Engineer: The target is a bacterial four-helix bundle protein, possibly a single domain of it: MFEIKDLRIYQKSLSLVKEVYILIKNNYKLSKDYSLCDQIKRASISVPANISEGFFRSKKSTKNYLEISSGSSNEVVTHLKVIFLVYEINTDKLQEEYIILGKQINAFSSKF

The starting binder is a nanobody, numbered sequentially rather than by an antibody scheme: EVQLVESGGGLVQAGGSLRLSCVASGIDVDDHWMAWYRQPPGNERDWVATIAGDYIVYADSVKGRFTVSRDNAKNTLYLQMNSLEPEDTATYYCWDQLSRIWGQGTLVTVSS

Co-folded model of the target and the binder:
């Protein structure tokens, strides 16, 4: 049975949520900024959640959810930039992964 | 009332080709996640391919040999099967994910 777990962008989005949690766990001062951590966690989780919501919908509905998911990926990039500016934590690699993911989600959405 | 009707099955020699059709009513094949499945004699139903919009994905076992397409004017989904092998012997089913409706199936027998 073909399922959402077989979709590569979904698996990548889950893997990046894990990376966000690891980033927070490994950086004590960041981990105490509860408001920022809550926001980036929510944005990161929203990426796979919206991919999942769009899966097996009508064509237009699938496209709409994927566009929301791509927007959430871009939101995570912004939060990662704030983390770099405020805490001087290097987030370049994770920023790049979310930029690529957002482009991949947009490319996928264009098929609908 | 959603209805899917497969046709085009039959007996074919190994190395041969066959084209299956799935005529849909009650839905637009262009607007739904649609799939082909097959059930070998005495075995479970296996996923073959999925099509939604311009997104098409194949099981590894058929990749390069099978092609899914659709004709929106005839509201029909096609499965072109080339380089057939005895292991491709199965009843082939059309599936609409959103309505969760199966067709009746069409039998393909590949002789060695």
């Amino acid at each position: 049975m073909f399922e959402i777990k077989d979709l590569r962008i979904y698996q990548k989005s889950l893997s990046l949520v894990k990376e966000v949690y690891i980033l927070i766990k490994n950086n004590y001062k960041l981990s105490k900024d509860y408001s920022l951590c809550d926001q980036i966690k929510r944005a990161s989780i929203s990426v796979p959640a919206n991919i999942s919501e769009g899966f097996f919908r009508s064509k237009k509905s699938t496209k709409n959810y994927l566009e929301i998911s791509s927007g959430s990926s871009n939101e995570v990039v912004t939060h990662l930039k704030v983390i770099f500016l405020v805490y001087e934590i290097n987030t370049d690699k994770l920023q790049e992964e979310y930029i690529i993911l957002g482009k991949q989600i947009n490319a996928f959405s264009s098929k609908f | 009332e959603v209805q899917l009707v497969e046709s085009g099955g039959g007996l074919v020699q190994a190395g041969g080709s066959l084209r299956l059709s799935c005529v849909a009513s009650g839905i637009d094949v262009d607007d739904h996640w649609m799939a082909w499945y097959r059930q070998p004699p005495g075995n479970e139903r296996d996923w073959v391919a999925t099509i939604a919009g311009d997104y098409i994905v194949y099981a590894d076992s058929v990749k390069g040999r099978f092609t899914v397409s659709r004709d929106n004017a005839k509201n029909t989904l096609y499965l072109q099967m080339n380089s057939l092998e005895p292991e491709d012997t199965a009843t082939y089913y059309c599936w609409d994910q959103l309505s969760r409706i199966w067709g009746q199936g069409t039998l393909v027998t590949v002789s060695s």

Where does it sit?

Analyst: It covers the target's N-terminus, the stretch from Phe55 to Thr62, and the C-terminal Phe108, Lys111 and Phe112. The site is rich in phenylalanines, with basic residues alongside. Every structure and binding outcome here is computed, not measured.

Engineer: What does p.Gln97Arg do in CDR3?

Analyst: Predicted binding is weaker. Gln97 rests against target Phe56. Arginine keeps that contact, reaches target Phe55 and hydrogen-bonds to the backbone of target Phe2. Those gains don't explain the decline, though a positive charge may be costly among aromatic rings.

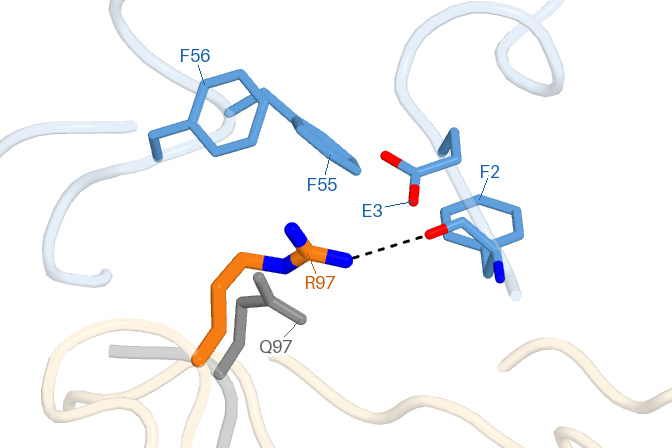
The p.Gln97Arg replacement near target Phe2, Phe55 and Phe56, with the old side chain gray, the new one orange and target residues blue. Here and below, any dashes link polar atoms that lie close in one sampled model; some don't hold up in repeat predictions, and the text doesn't count them.

Engineer: And p.Trp33Tyr in CDR1 together with p.Gln97Arg?

Analyst: This mutant is far less likely to bind, by the model. Trp33 lies against target Phe55, Phe56, Arg57 and Phe112, hydrogen-bonding to Thr62 and the Arg57 backbone. The mutant has no reliable placement. Since Arg97 alone does less harm, the smaller ring at 33 probably adds to the damage.

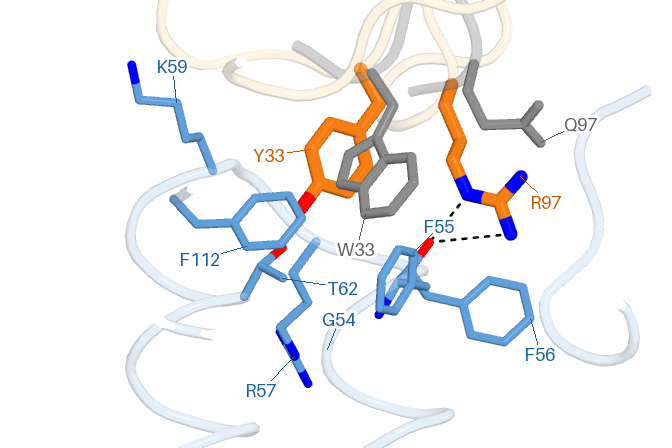
The p.Trp33Tyr and p.Gln97Arg replacements with target Phe55, Phe56, Arg57 and Thr62.

Engineer: How about p.Trp33Arg with p.Tyr55Phe in CDR2?

Analyst: The pair is predicted to impair binding severely, and no dependable complex emerges. Arginine puts a flexible, charged chain where tryptophan meets the phenylalanines. Tyr55, which touches target Phe2, Phe108 and Lys111, loses only its hydroxyl, but the effects can't be separated.

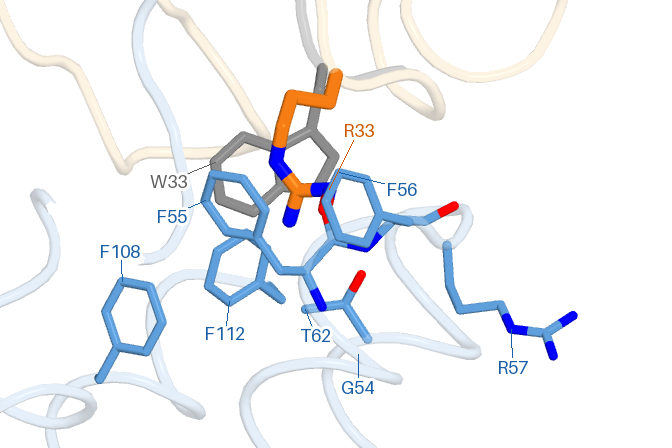
The p.Trp33Arg replacement with target Phe55, Phe56 and Phe112.

Engineer: What about p.Tyr55Asp with p.Leu98Phe in CDR3?

Analyst: Predicted binding is much weaker, and the pose is uncertain. Aspartate removes the ring from beside target Phe2 and Phe108, plausibly leaving a charge on a greasy surface. Leu98 only grazes target Phe56, and phenylalanine's effect there is unknown.

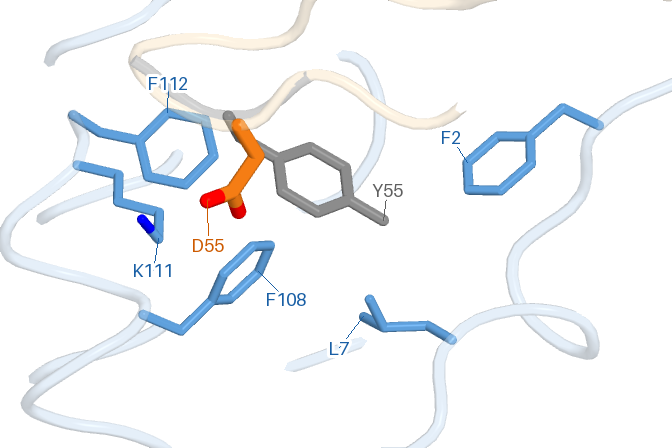
The p.Tyr55Asp replacement, laid onto the earlier design's pose, with target Phe2, Phe108 and Lys111.

Engineer: Suppose we take p.Asp31Asn in CDR1 and p.Gly53Asn in CDR2?

Analyst: They are predicted to be very damaging, leaving the nanobody without a trustworthy position. Asp31 hydrogen-bonds to the backbone of target Lys59, and Gly53 just brushes target Lys59 and Lys111. Losing a negative charge near lysine could hurt, as could adding a side chain where glycine has none.

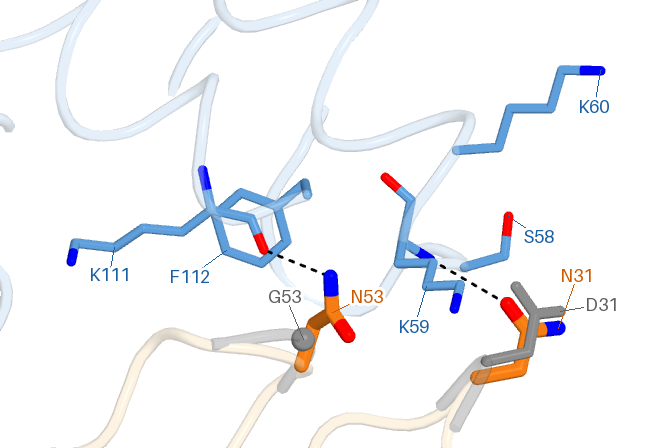
The p.Asp31Asn and p.Gly53Asn replacements with target Ser58, Lys59 and Lys111.

Engineer: And p.Asp30Tyr in CDR1 with p.Ala52Thr in CDR2?

Analyst: By the model, this mutant is much less likely to bind, and its orientation is unresolved. Tyrosine cannot make Asp30's salt bridge to target Lys59. Ala52 sits against target Phe112, where branched threonine may not fit. Either could be responsible.

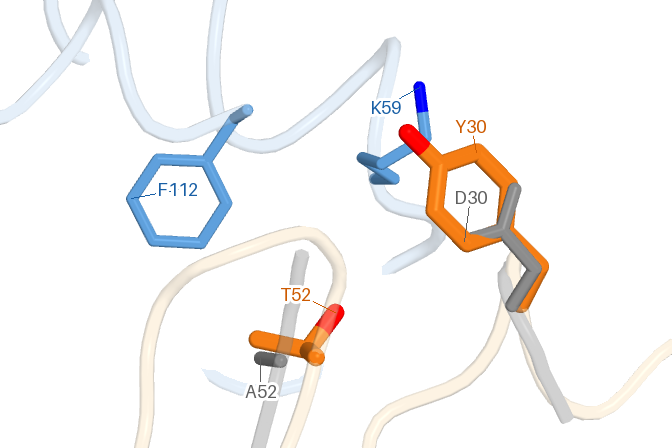
The p.Ala52Thr and p.Asp30Tyr replacements with target Lys59 and Phe112.

Engineer: What happens with p.Trp33His and p.Gln97Ile?

Analyst: Predicted binding weakens sharply, with no convincing arrangement. Histidine keeps a hydrogen-bonding ring but offers the target's phenylalanines much less surface than tryptophan. Isoleucine's contribution beside target Phe56 isn't isolated.

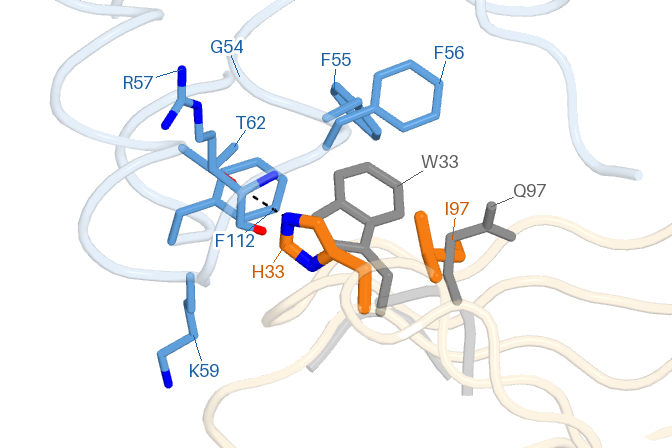
The p.Trp33His and p.Gln97Ile replacements with target Phe55, Phe56 and Thr62.

Engineer: What does p.Leu98Met do alone?

Analyst: It is predicted to improve binding, and this mutant becomes the current lead. Where leucine skims target Phe56, methionine settles against target Arg57 and Ser58. Its longer, unbranched chain probably reaches a loop surface that leucine cannot.

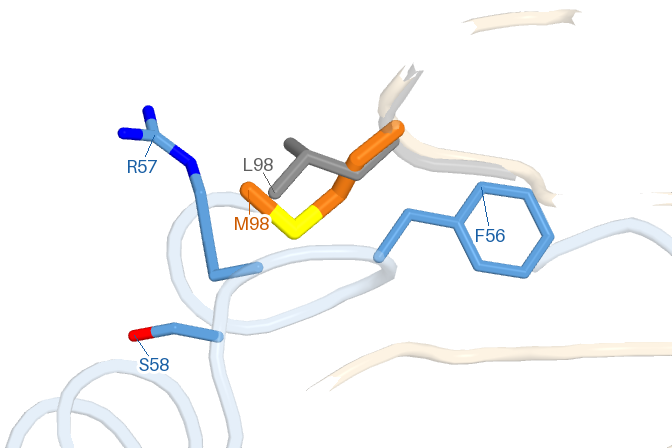
The p.Leu98Met replacement with target Phe56, Arg57 and Ser58.

Engineer: On that background, what of p.Asp30Trp with p.Asp54Thr in CDR2?

Analyst: Predicted binding is far weaker than the current lead's. Trp30 leans on target Lys59 in place of the salt bridge. Thr54 keeps the backbone hydrogen bond to target Lys111 and adds another, but loses the packing there. Framework Trp47 gains contact with target Met1. Removing acidic groups beside these lysines may outweigh the gains.

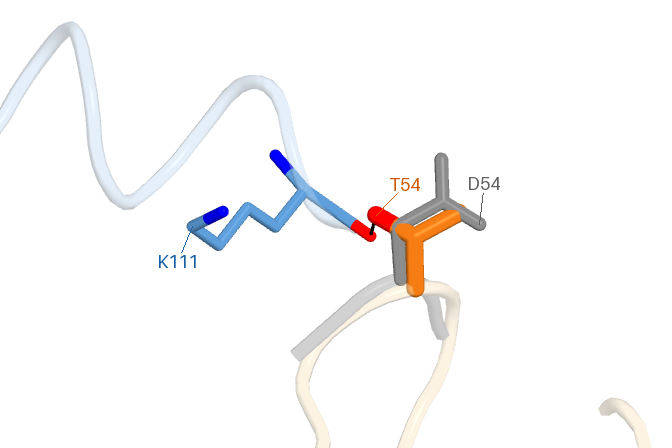
The p.Asp54Thr replacement with target Lys111.

Engineer: And p.Trp33Ile by itself?

Analyst: That replacement is predicted to be highly damaging, and no credible pose remains. Isoleucine is hydrophobic, but lacks the broad ring that covers target Phe55, Phe56 and Phe112, and its side chain cannot hydrogen-bond to target Thr62. Greasiness alone seems insufficient.

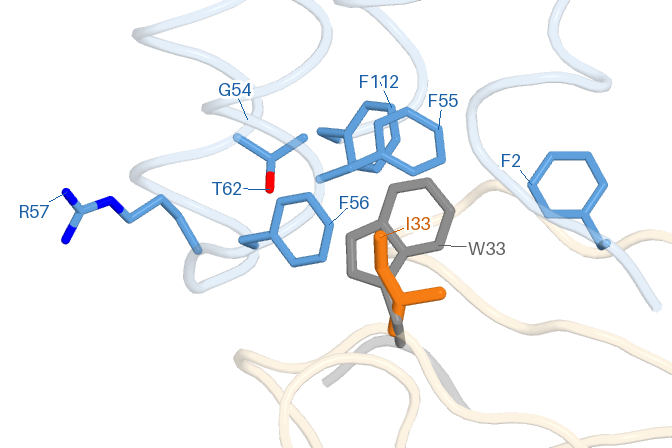
The p.Trp33Ile replacement with target Phe55, Phe56, Thr62 and Phe112.

Engineer: How does p.Ala52Trp fare?

Analyst: The model makes it far less likely to bind. Beyond alanine's contact with target Phe112, tryptophan reaches target Gly54, Phe55, Thr62 and Phe108 and bonds to the Arg57 backbone. But binder Trp33, now touching target Phe2, loses its hydrogen bonds to target Arg57 and Thr62. Binder Asp31 loses its backbone-to-backbone bond with target Lys59, and binder Arg70 comes near that like charge. The new ring apparently competes for Trp33's place.

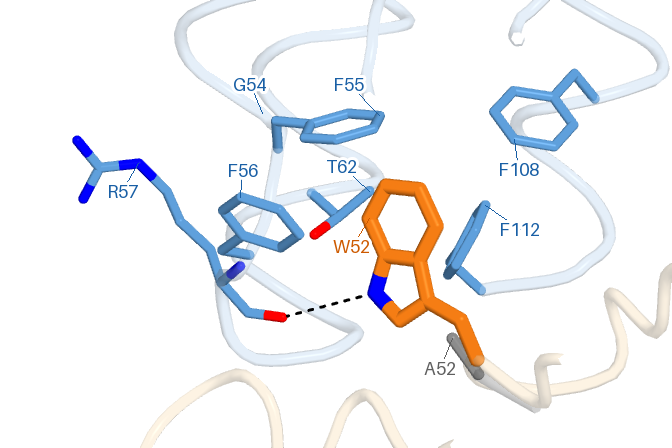
The p.Ala52Trp replacement with target Phe55, Thr62, Phe108 and Phe112.

Engineer: What about p.Tyr55Trp with p.Arg100Lys in CDR3?

Analyst: Predicted binding is stronger, so both enter the current lead. Just before this change, Tyr55 touches target Phe108, Lys111 and Phe112. Tryptophan trades Phe112 for target Phe2 and Leu7, spanning both ends of the target chain. Neither residue at 100 makes a lasting contact, so the larger ring is the likelier cause, though it isn't tested alone.

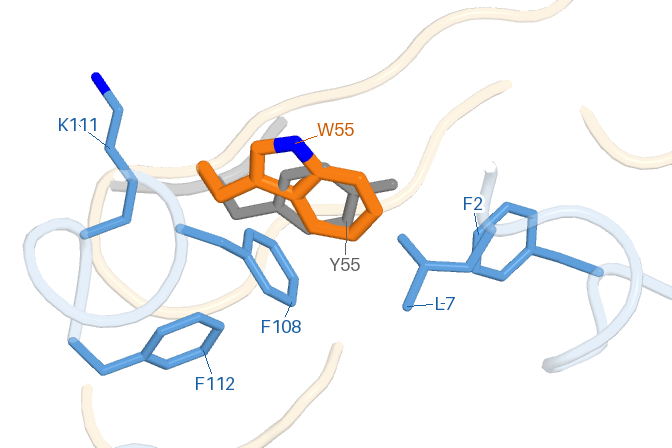
The p.Tyr55Trp replacement with target Phe2, Leu7, Phe108 and Lys111.

Engineer: And p.Val57Tyr in CDR2 with p.Gln97Gly?

Analyst: Together they are predicted to be advantageous, and both join the current lead. Tyrosine keeps valine's contact with target Phe2. Glycine largely gives up target Phe56, which binder Trp95 now meets, perhaps using the vacated space. Binder Trp33 gains packing on target Thr62 and Phe108 but loses its bond to the Arg57 backbone, and binder Asp30's salt bridge goes. Neither replacement can take sole credit.

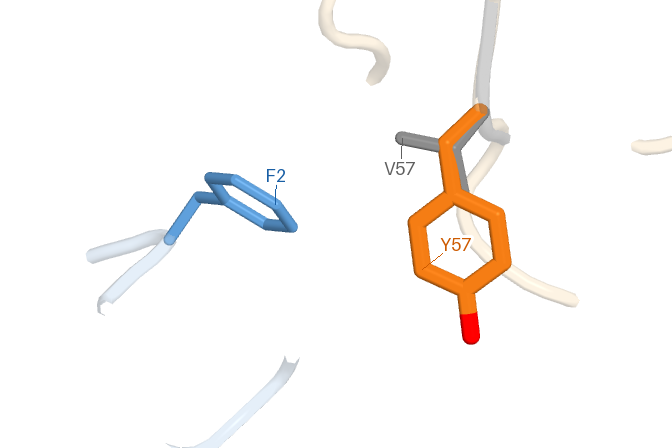
The p.Val57Tyr replacement with target Phe2.

Engineer: What comes of p.Asp31Tyr with p.Tyr57Trp?

Analyst: They are predicted to impair binding greatly, and the placement becomes unreliable. Asp31 nestles against target Ser58 and bonds to the Lys59 backbone, a polar spot that may not accept a bulky ring. Tryptophan could also crowd target Phe2.

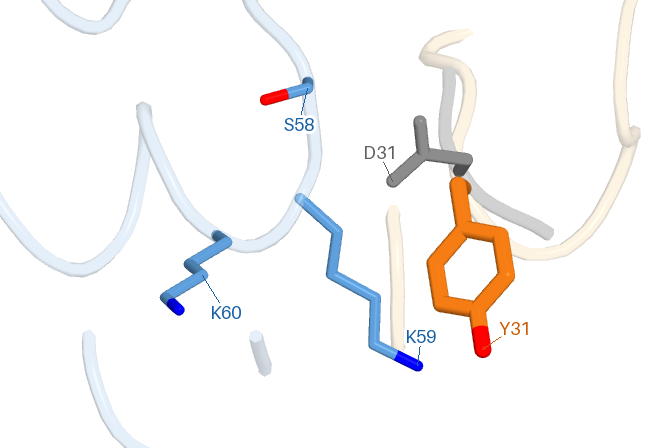
The p.Asp31Tyr replacement, laid onto the earlier design's pose, with target Ser58, Lys59 and Lys60.

Engineer: How about p.Asp30Glu with p.Tyr57Lys?

Analyst: The pair is predicted to be tolerated, with about the same binding, so the current lead stays. Longer glutamate restores the salt bridge to target Lys59, and binder Trp33 regains its bond to the target's Arg57 backbone. Lysine still lies against target Phe2, presumably through its carbon chain. Gains and losses may cancel.

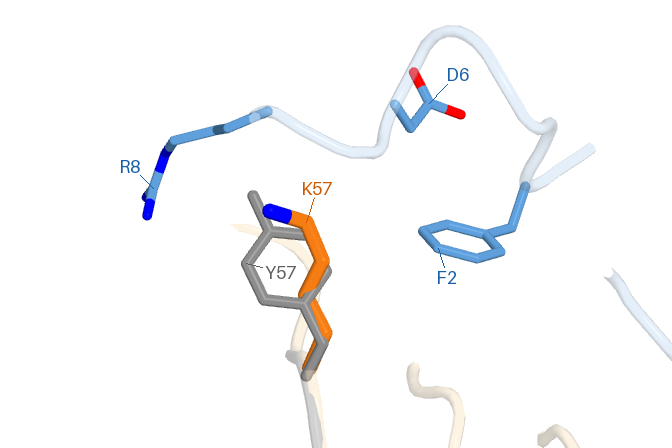
The p.Tyr57Lys replacement with target Phe2, Asp6 and Arg8.

Engineer: And p.Trp33Asn?

Analyst: Predicted binding is much weaker, with no clear docking position. Asparagine can donate a hydrogen bond, but is probably too small and polar to replace a ring touching target Phe55, Phe56, Thr62, Phe108 and Phe112.

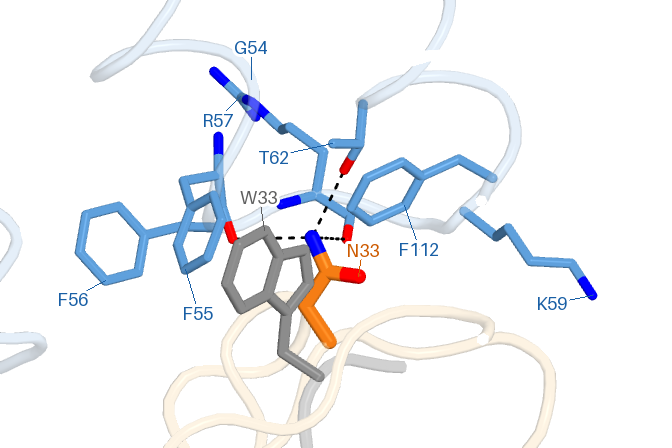
The p.Trp33Asn replacement with target Phe55, Phe56, Thr62 and Phe112.

Engineer: Which design comes out best overall?

Analyst: The one carrying p.Tyr55Trp, p.Val57Tyr, p.Gln97Gly, p.Leu98Met and p.Arg100Lys. Its predicted binding is far stronger than the starting design's, and its modelled interface is confident: EVQLVESGGGLVQAGGSLRLSCVASGIDVDDHWMAWYRQPPGNERDWVATIAGDWIYYADSVKGRFTVSRDNAKNTLYLQMNSLEPEDTATYYCWDGMSKIWGQGTLVTVSS

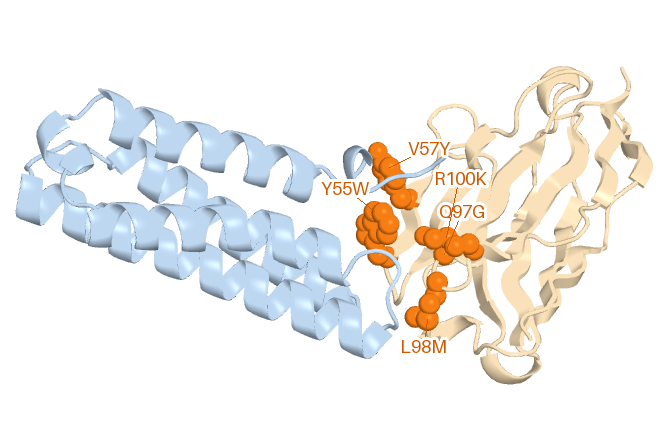
The final complex, with the target pale blue, the binder pale orange and side chains that differ from the start as orange spheres.

Engineer: So what does this target want from a binder?

Analyst: The predictions favor aromatic cover for its phenylalanines, with polar contacts at the edges. Binder Trp33 is central: every mutant replacing it fares far worse. Trp55 bridges the target's termini, while binder Tyr37, Trp47, Thr50, Tyr57, Trp95 and Trp102 surround target Met1 and Phe2. Flexible Met98 suits target Arg57 and Ser58, and Asp31 and Asp54 hold the backbones of target Lys59 and Lys111.

The predictions also favor keeping binder position 52 small, and accept glycine at 97. Position 57 need not be aromatic, and the salt bridge from 30 appears dispensable. Avoid arginine at 97, bulk that displaces Trp33 and, more tentatively, aspartate at 55 or losing the acidic residues beside the target's lysines. Added contacts seem to help only when they leave Trp33 well seated.